Nanobody variants against a DUF1653 domain-containing protein

Target, a DUF1653 domain-containing protein from Pseudomonadota: MSDAPPSPHPSAAPTALPSSHGAGDPLAPLPEAPPGRYRHYKGGEYEVRGVVRHSETLEPLVLYRPLYGDSGLWVRPHAMFFGSVEVDGRAVPRFARIGD

Starting nanobody, numbered sequentially along the chain: EVQLVESGGGLVQPGGSLRLSCAASGSISRFFAMAWYRQAPGKGRELVAGIHIGGNTNYADSVKGRFTISRDNAKNTLYLQMNSLRPEDTAVYYCAFDLDDVSDSGDYQYWGQGTLVTVSS

Here is the predicted structure of the unmutated complex.
């Protein structure tokens, strides 16, 4: 007997969990994150592997690995990863793709 | 906590050179990013040069080819070599350090007090 995952209804816990995707609605497609090498505006370089979905919040997360140090795989909200930062009054990408 | 002290500023003629130093009271090898900023009178603070823990550097367009950022982890010191100085380089120069935050911080957390560079005949 396979059960559907429980609804994130408030009655399932004393502290309500976010319900970013209501019952009966189709899941939103994951946004794009072209795989490859990316450069952070402060100079770090990263290997982007793709996008994953947070199982509890449904938030899309970029899966990546720093190309410096040895800290393994990390996730970051997609909107933050592909957002802009202000440098000297100009908007620049937080991370820019630089290759494969 | 880390304290940052800049030195090496002064008065120099156009075309001259200066080397700025930023001495840290603690190890600099753990910082994610380090940078030099400058602020000319009546203007906002602007990025001059940055260096990442992974070794990559970046420069403002106005200083590319003239300024070089470097670090010496053994001496806990960040440097800015400034060559071919121009009157528009006149400013207070600040060093800034960002903690080792693999994911990013939008801002630098530690700042020095500044050192004045005046380029004038």
């Amino acid at each position: 007997m396979s059960d559907a995952p429980p609804s994130p209804h408030p009655s399932a816990a004393p502290t309500a969990l976010p319900s970013s995707h209501g019952a009966g609605d189709p899941l939103a497609p994951l946004p794009e994150a072209p795989p490859g090498r990316y450069r952070h505006y402060k100079g770090g370089e990263y290997e982007v592997r793709g996008v994953v979905r947070h199982s509890e919040t449904l938030e899309p997360l970029v899966l990546y690995r720093p190309l410096y140090g040895d800290s393994g795989l990390w996730v970051r909200p997609h909107a933050m990863f592909f957002g802009s930062v202000e440098v000297d009054g100009r908007a620049v990408p937080r991370f820019a793709r630089i290759g494969d | 906590e880390v304290q940052l002290v800049e030195s090496g500023g002064g008065l120099v003629q156009p075309g001259g050179s200066l080397r700025l130093s930023c001495a840290a009271s603690g190890s600099i090898s753990r910082f994610f990013a380090m940078a030099w900023y400058r602020q000319a009178p009546g203007k906002g603070r602007e990025l001059v040069a940055g260096i990442h823990i992974g070794g990559n550097t970046n420069y403002a367009d106005s200083v590319k080819g003239r300024f070089t950022i470097s670090r010496d982890n053994a001496k806990n010191t960040l440097y800015l070599q400034m060559n071919s100085l121009r009157p528009e380089d006149t400013a207070v120069y600040y060093c800034a350090f960002d903690l080792d935050d693999v994911s990013d911080s939008g801002d630098y957390q530690y700042w020095g007090q500044g050192t004045l560079v005046t380029v004038s005949s």

All structures and effects on binding were computed predictions, not measurements.

The first variant carried the binder mutations Ser105Tyr and Gly106Ser in CDR3. Ser105 had no stable contact, while the Gly106 backbone hydrogen-bonded to target Tyr41. In silico, affinity was on par with the starting design, which remained the parent. Tyr105 found no partner, Ser106 only grazed target Lys42, and binder Asp107 lost its backbone bond to that lysine. The lost bonds apparently mattered little.

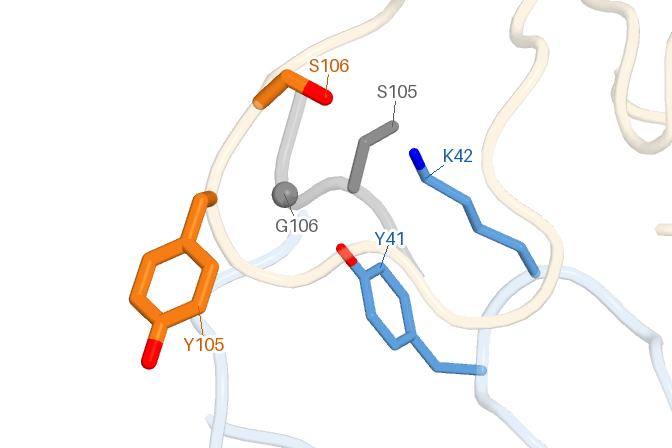
Gly106Ser and Ser105Tyr, with old side chains in gray, new ones in orange, and target Tyr41 and Lys42 in blue. These views use one predicted model apiece and draw its polar contacts as dashes; some don't hold up in repeat predictions, and the text doesn't count them.

Phe32Glu in CDR1 was paired with Asp98Tyr in CDR3. Phe32 had rested against target Tyr68, and Asp98 had formed a salt bridge with target Lys42. The changes seemed to hurt predicted binding, and the parent was kept. No reliable pose emerged, perhaps because an aromatic contact and a charge pair were removed together.

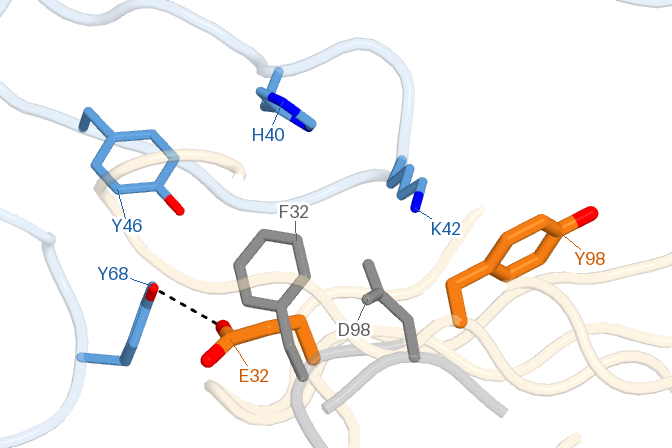
Phe32Glu and Asp98Tyr with target His40, Lys42, Tyr46 and Tyr68.

Next came His52Phe in CDR2 and Ser103Asp in CDR3. His52 had lain against target Lys42, Gly43, Gly44 and Tyr68, while Ser103 brushed target Arg76. The affinity prediction was a decline from the parent, which stayed. The variant could not be placed confidently. Phenylalanine lacks histidine's polar ring nitrogens, which may suit the exposed backbone of the target's glycines.

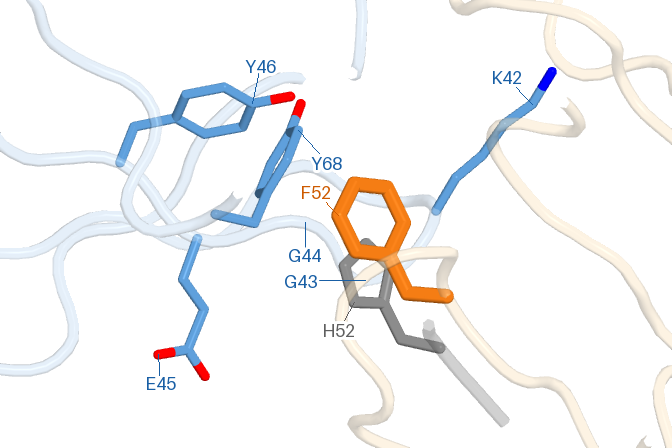
His52Phe with target Lys42, Gly43, Gly44 and Tyr68.

Phe32Val and Gly106Ser altered the ring touching target Tyr68 and the glycine bonded to target Tyr41. Computed affinity improved, and this variant became the parent. Val32 kept the Tyr68 contact with a smaller hydrophobic group, while Ser106 gave up the backbone bond and lightly touched target Tyr41, Lys42 and Glu86. These contacts did not explain the gain.

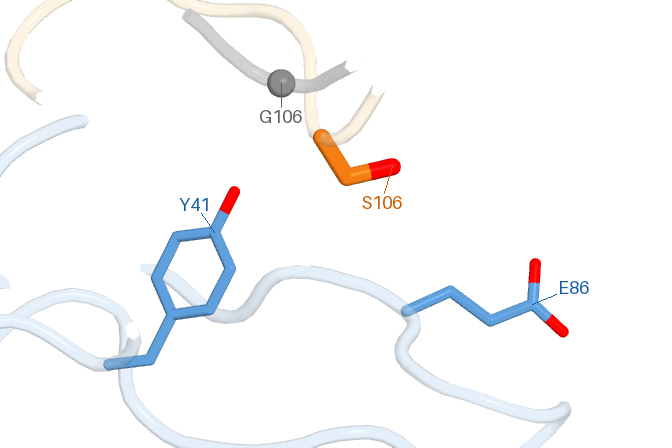
Gly106Ser with target Tyr41 and Glu86.

Asn56Ser in CDR2 came with Ser105Thr. Asn56 had sat against target Gly43, hydrogen-bonding to its backbone and to target Glu45; Ser105 had grazed target Tyr41 and Lys42. The pair appeared to weaken modelled binding and was dropped. Ser56 kept only the Gly43 bond, and Thr105 stayed marginal. Serine was probably too short to reach Glu45 as well.

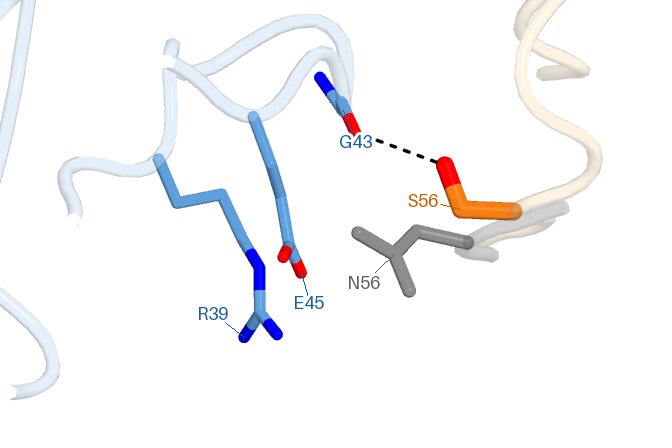
Asn56Ser with target Arg39, Gly43 and Glu45.

His52Phe was then combined with Val102Leu in CDR3. In this parent, His52 touched target Gly43, Gly44 and Tyr68 and hydrogen-bonded to the Gly44 backbone, while the Val102 backbone bonded to target Arg76. The affinity prediction was a steep decline, so the parent stood. There was no trustworthy pose, but phenylalanine's inability to replace the histidine hydrogen bond was a plausible cause.

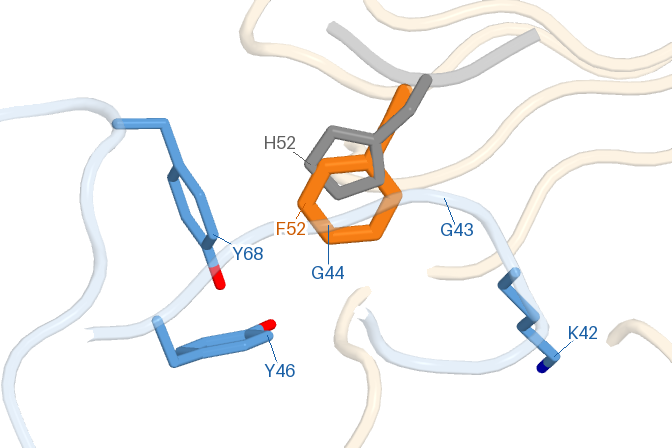
His52Phe beside target Gly43, Gly44, Tyr46 and Tyr68.

Asn56Tyr was tried with Asp104Trp in CDR3. Asn56 had linked target Gly43 and Glu45. Asp104 had made a salt bridge to target Arg76, touched target Met80 and bonded through its backbone to target Arg94. In silico, affinity fell far below the parent's, and both were discarded. No dependable pose was found; the bulky aromatics may not have fitted where short polar groups had.

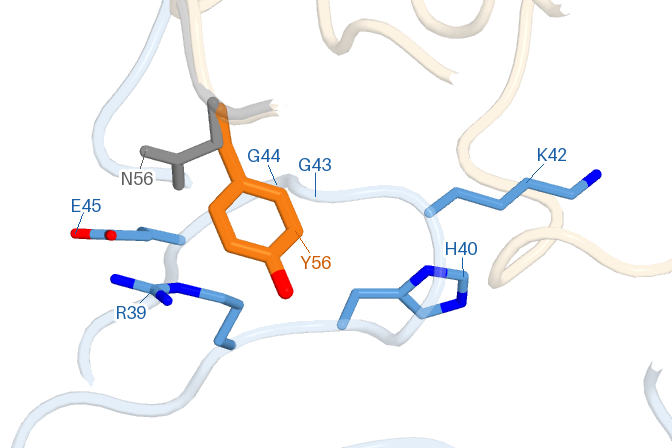
Asn56Tyr, overlaid on the parent's pose, with target Arg39, Gly43 and Glu45.

Another variant joined Asn56Tyr with Tyr108Val, changing the link to target Gly43 and Glu45 and a CDR3 ring lying against target Lys42. This seemed to hurt predicted binding badly, and the parent was retained. The pose was again uncertain. The shared Tyr56 was a suspect, though losing the ring beside Lys42 could also have contributed.

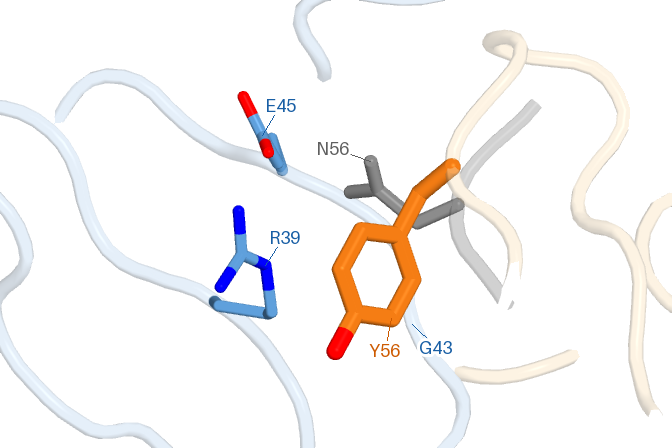
Asn56Tyr with target Arg39, Gly43 and Glu45.

His52Phe was next paired with the reversion Ser106Gly. His52 had bonded to target Gly44, and Ser106 had skimmed target Tyr41, Lys42 and Glu86. The predicted result was a large loss of affinity, leaving the parent unchanged. No clear pose formed. Since the starting design had accommodated Gly106, Phe52 was the likelier cause.

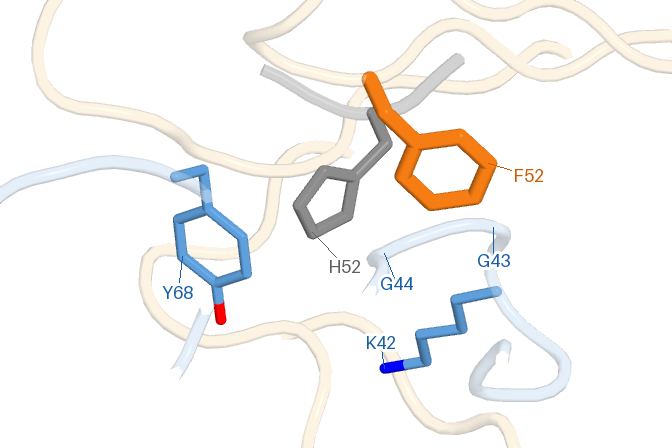
His52Phe with target Lys42, Gly43, Gly44 and Tyr68.

Val102Gln and Asp104Pro changed residues that both engaged target Arg76, through a backbone bond and a salt bridge respectively. Computed affinity improved, and the variant became the parent. Gln102 kept the backbone bond, added hydrogen bonds to target Tyr46, Tyr64 and Arg76, and nestled against target Tyr64 and Trp74. Pro104 lost the salt bridge but retained the contacts with target Met80 and Arg94. Glutamine's amide probably reached polar groups that valine could not use, and proline may have stiffened the loop.

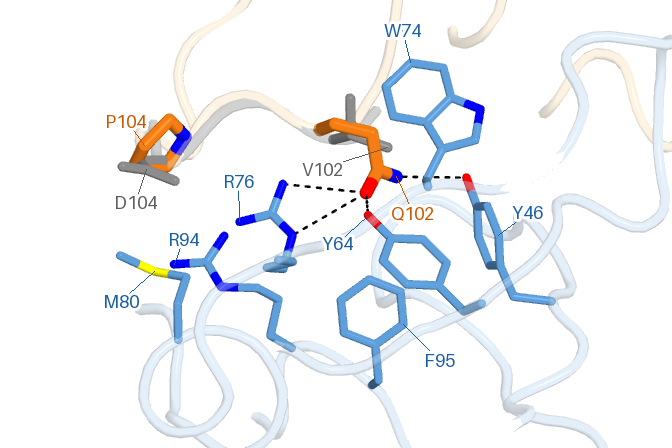
Val102Gln and Asp104Pro with target Tyr46, Tyr64, Trp74, Arg76, Met80 and Arg94.

Val32Pro and Asn56Ser followed. Val32 had contacted target Tyr68, and Asn56 target Gly43 and Glu45. The changes appeared to weaken modelled binding greatly and were not kept. Pro32 scarcely reached Tyr68, and Ser56 lost Glu45. Binder Asp101 also lost target His40, and Gln102 a bond to target Arg76, suggesting that the disturbance spread into CDR3.

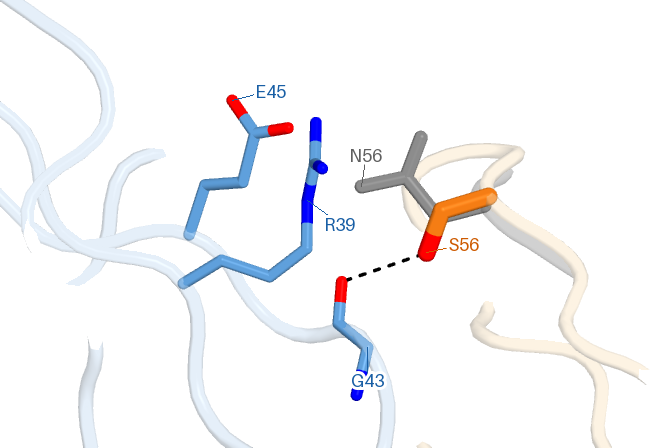
Asn56Ser beside target Arg39, Gly43 and Glu45.

Val32Phe and Gln102Thr replaced the valine on target Tyr68 and the glutamine among target Tyr46, Tyr64, Trp74 and Arg76. The affinity prediction was a sharp decline, and the parent stayed. Phe32 now met target His40, Thr102 only grazed target Met80, and binder Asp101 traded earlier contacts for a salt bridge to target Arg76. Threonine was probably too short to sustain the glutamine's network.

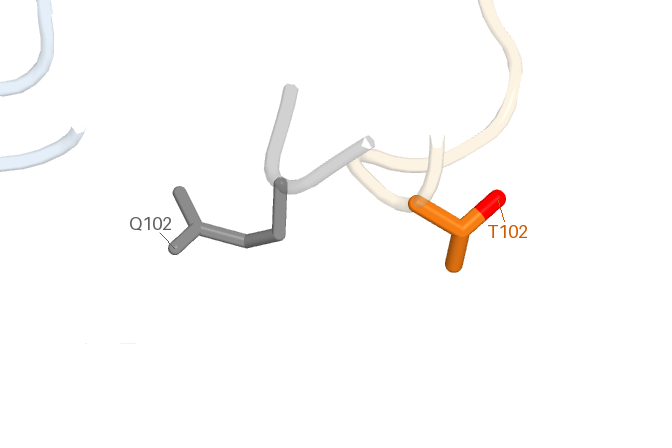
Gln102Thr, with the parent overlaid on the variant's pose.

Ile53Leu in CDR2 came with Ser105Thr. Ile53 had leaned on target Tyr68, and Ser105 had brushed target Tyr41. In silico, affinity declined, so neither was adopted. Thr105 behaved much like serine, but Leu53 hardly touched Tyr68, suggesting that isoleucine's shape fitted the ring better.

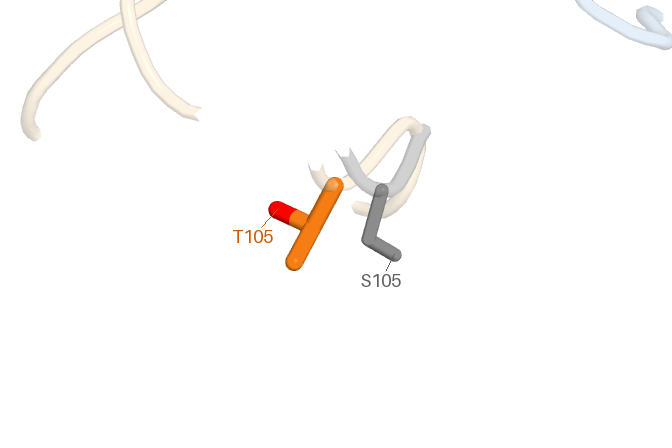
Close-up of Ser105Thr.

His52Phe and Ser106Gly were then applied to the current parent, where His52 lay against target Lys42, Gly43, Gly44 and Tyr68, and Ser106 against target Tyr41. They seemed to hurt predicted binding severely and were set aside. As with every Phe52 variant, no reliable pose appeared, consistent with a need for the smaller, polar ring.

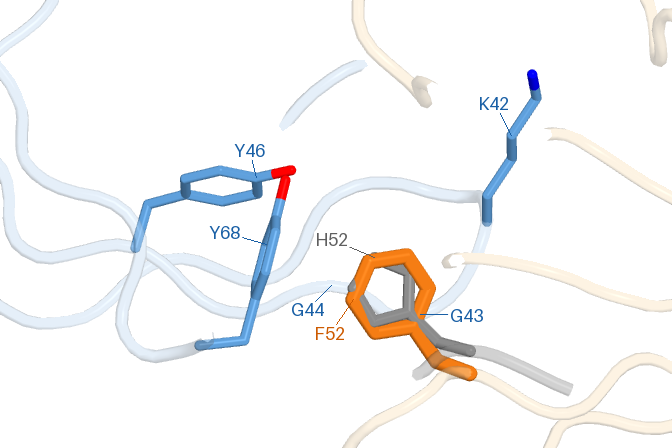
His52Phe with target Lys42, Gly43, Gly44, Tyr46 and Tyr68.

Asp100Ser and Asp107Glu both lay in CDR3. Asp100 had no lasting contact, and Asp107 only grazed target Lys42. The affinity prediction was an improvement, making this variant the parent. Neither new residue gained contacts, but binder Ser103 and Ser106 formed backbone hydrogen bonds to target Arg94 and Lys42, respectively. The benefit was probably indirect, through the loop's conformation.

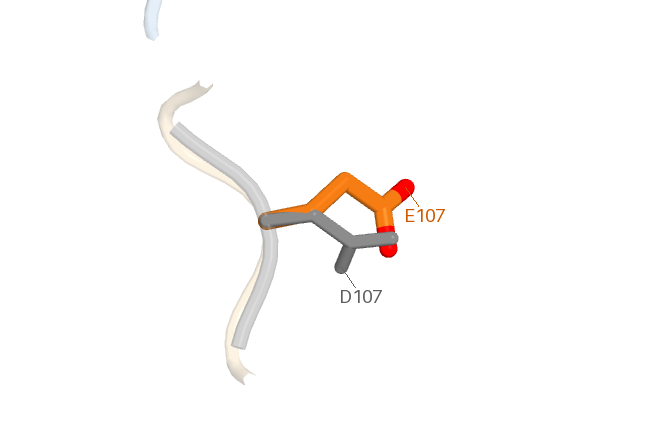
Close-up of Asp107Glu.

Asp101Ile and Gln102Val came next. Asp101 had touched target His40 and Lys42, with a backbone bond to His40 and a hydrogen bond to target Tyr46. Gln102 had bonded to target Tyr46, Tyr64 and Arg76. Computed affinity dropped far below that of the parent, which was kept. Both new residues preserved their backbone bonds and some packing, but the side-chain hydrogen bonds vanished, as did bonds from binder Ser103 and Ser106. Despite its aromatic residues, this patch appeared to need polar partners.

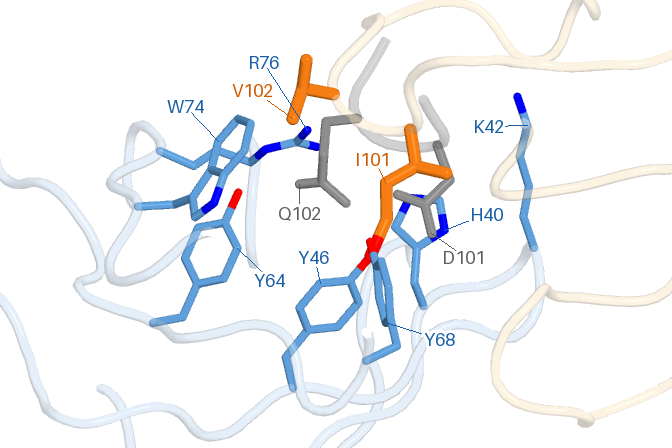
Gln102Val and Asp101Ile with target His40, Tyr46, Tyr64, Trp74 and Arg76.

Ser106Tyr was paired with Tyr108Asp. Ser106 had touched target Tyr41 and bonded to target Lys42 and Glu86, while Tyr108 lay against Lys42. The changes appeared very damaging to modelled binding and were rejected. Neither new residue held a contact, and the binder shifted, separating its Ala33 from Lys42. Tyrosine was probably too large at 106, and aspartate, despite its complementary charge, did not replace the ring against the lysine.

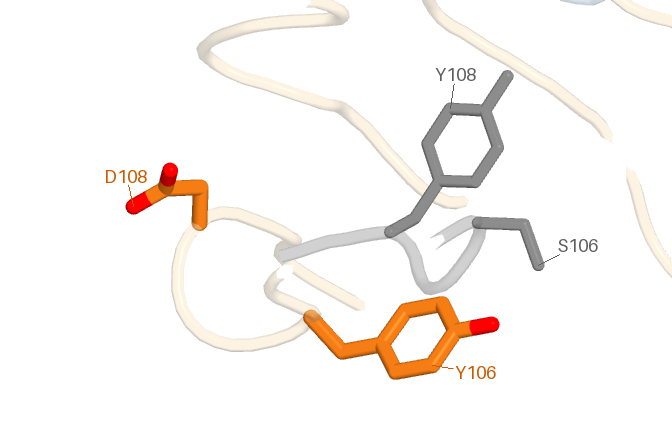
Ser106Tyr and Tyr108Asp, with the parent overlaid on the variant's pose.

Ser103Ala and Ser105Asp altered a serine whose backbone bonded to target Arg94 and another that skimmed target Tyr41 and Lys42. The prediction was lower affinity, and the parent stood. Ala103 lost the bond and only brushed target Arg76, while Asp105 had no stable contact. Because alanine retains the same backbone groups, a change in loop shape seemed likely.

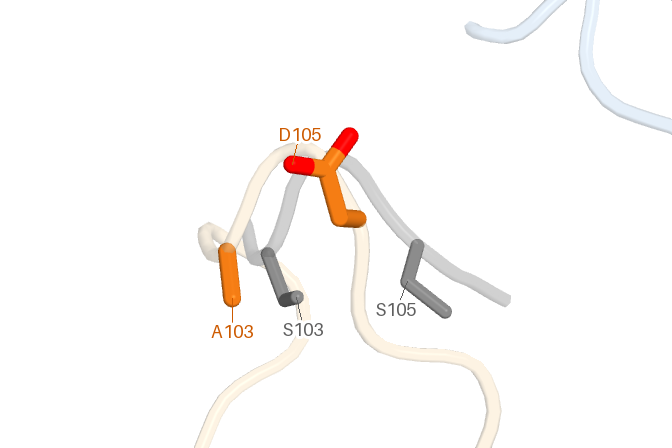
Close-up of Ser103Ala and Ser105Asp.

Ile53Val and Tyr108Leu changed residues resting on target Tyr68 and Lys42, respectively. In silico, affinity declined greatly, and the parent was retained. Val53 still met Tyr68, but Leu108 lost contact and the pose moved, breaking contacts from binder Ala33, Leu47 and Asp101 to target Lys42, Asp88 and His40. This suggested that the Tyr108 ring helped orient the binder.

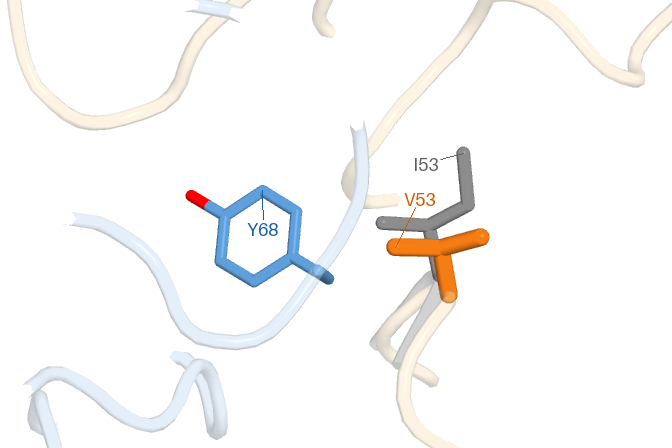
Ile53Val with target Tyr68.

The best design carried Phe32Val, Asp100Ser, Val102Gln, Asp104Pro, Gly106Ser and Asp107Glu. Its interface was confidently modelled, and its predicted binding was far better than the starting design's.

Final sequence: EVQLVESGGGLVQPGGSLRLSCAASGSISRFVAMAWYRQAPGKGRELVAGIHIGGNTNYADSVKGRFTISRDNAKNTLYLQMNSLRPEDTAVYYCAFDLSDQSPSSEYQYWGQGTLVTVSS

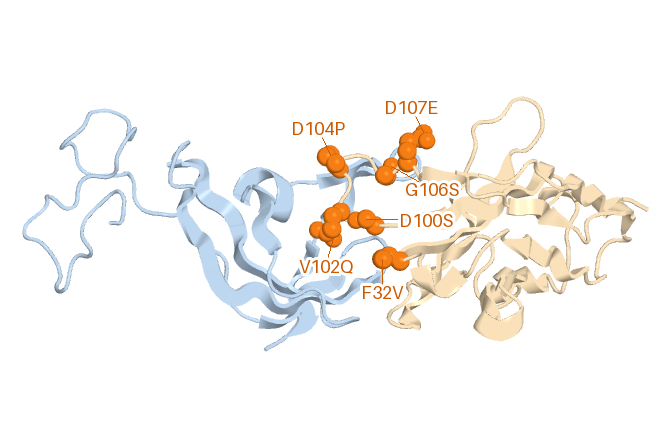
The final complex, with the target in pale blue, the binder in pale orange and the mutated side chains as orange spheres.

Because mutations came in pairs, preferences at single positions remained inferences. The predictions favored a binder that surrounded target Lys42 with a small Ala33, an acidic Asp98, an aromatic Tyr108 and a compact, polar Ser106. They favored hydrogen-bonding side chains at binder Asp101 and Gln102, facing target Tyr46, Tyr64 and Arg76, followed by Ser103 and Pro104 presenting backbone to target Arg94. Binder His52 and Asn56 suited the target's Gly43 to Glu45 stretch, aliphatic Val32 and Ile53 covered target Tyr68, and the framework Leu47 backbone held target Asp88. The predictions argued against variants with phenylalanine at binder position 52, serine or tyrosine at 56, hydrophobic or shortened replacements for Asp101 and Gln102, bulk at 106, or no ring at 108.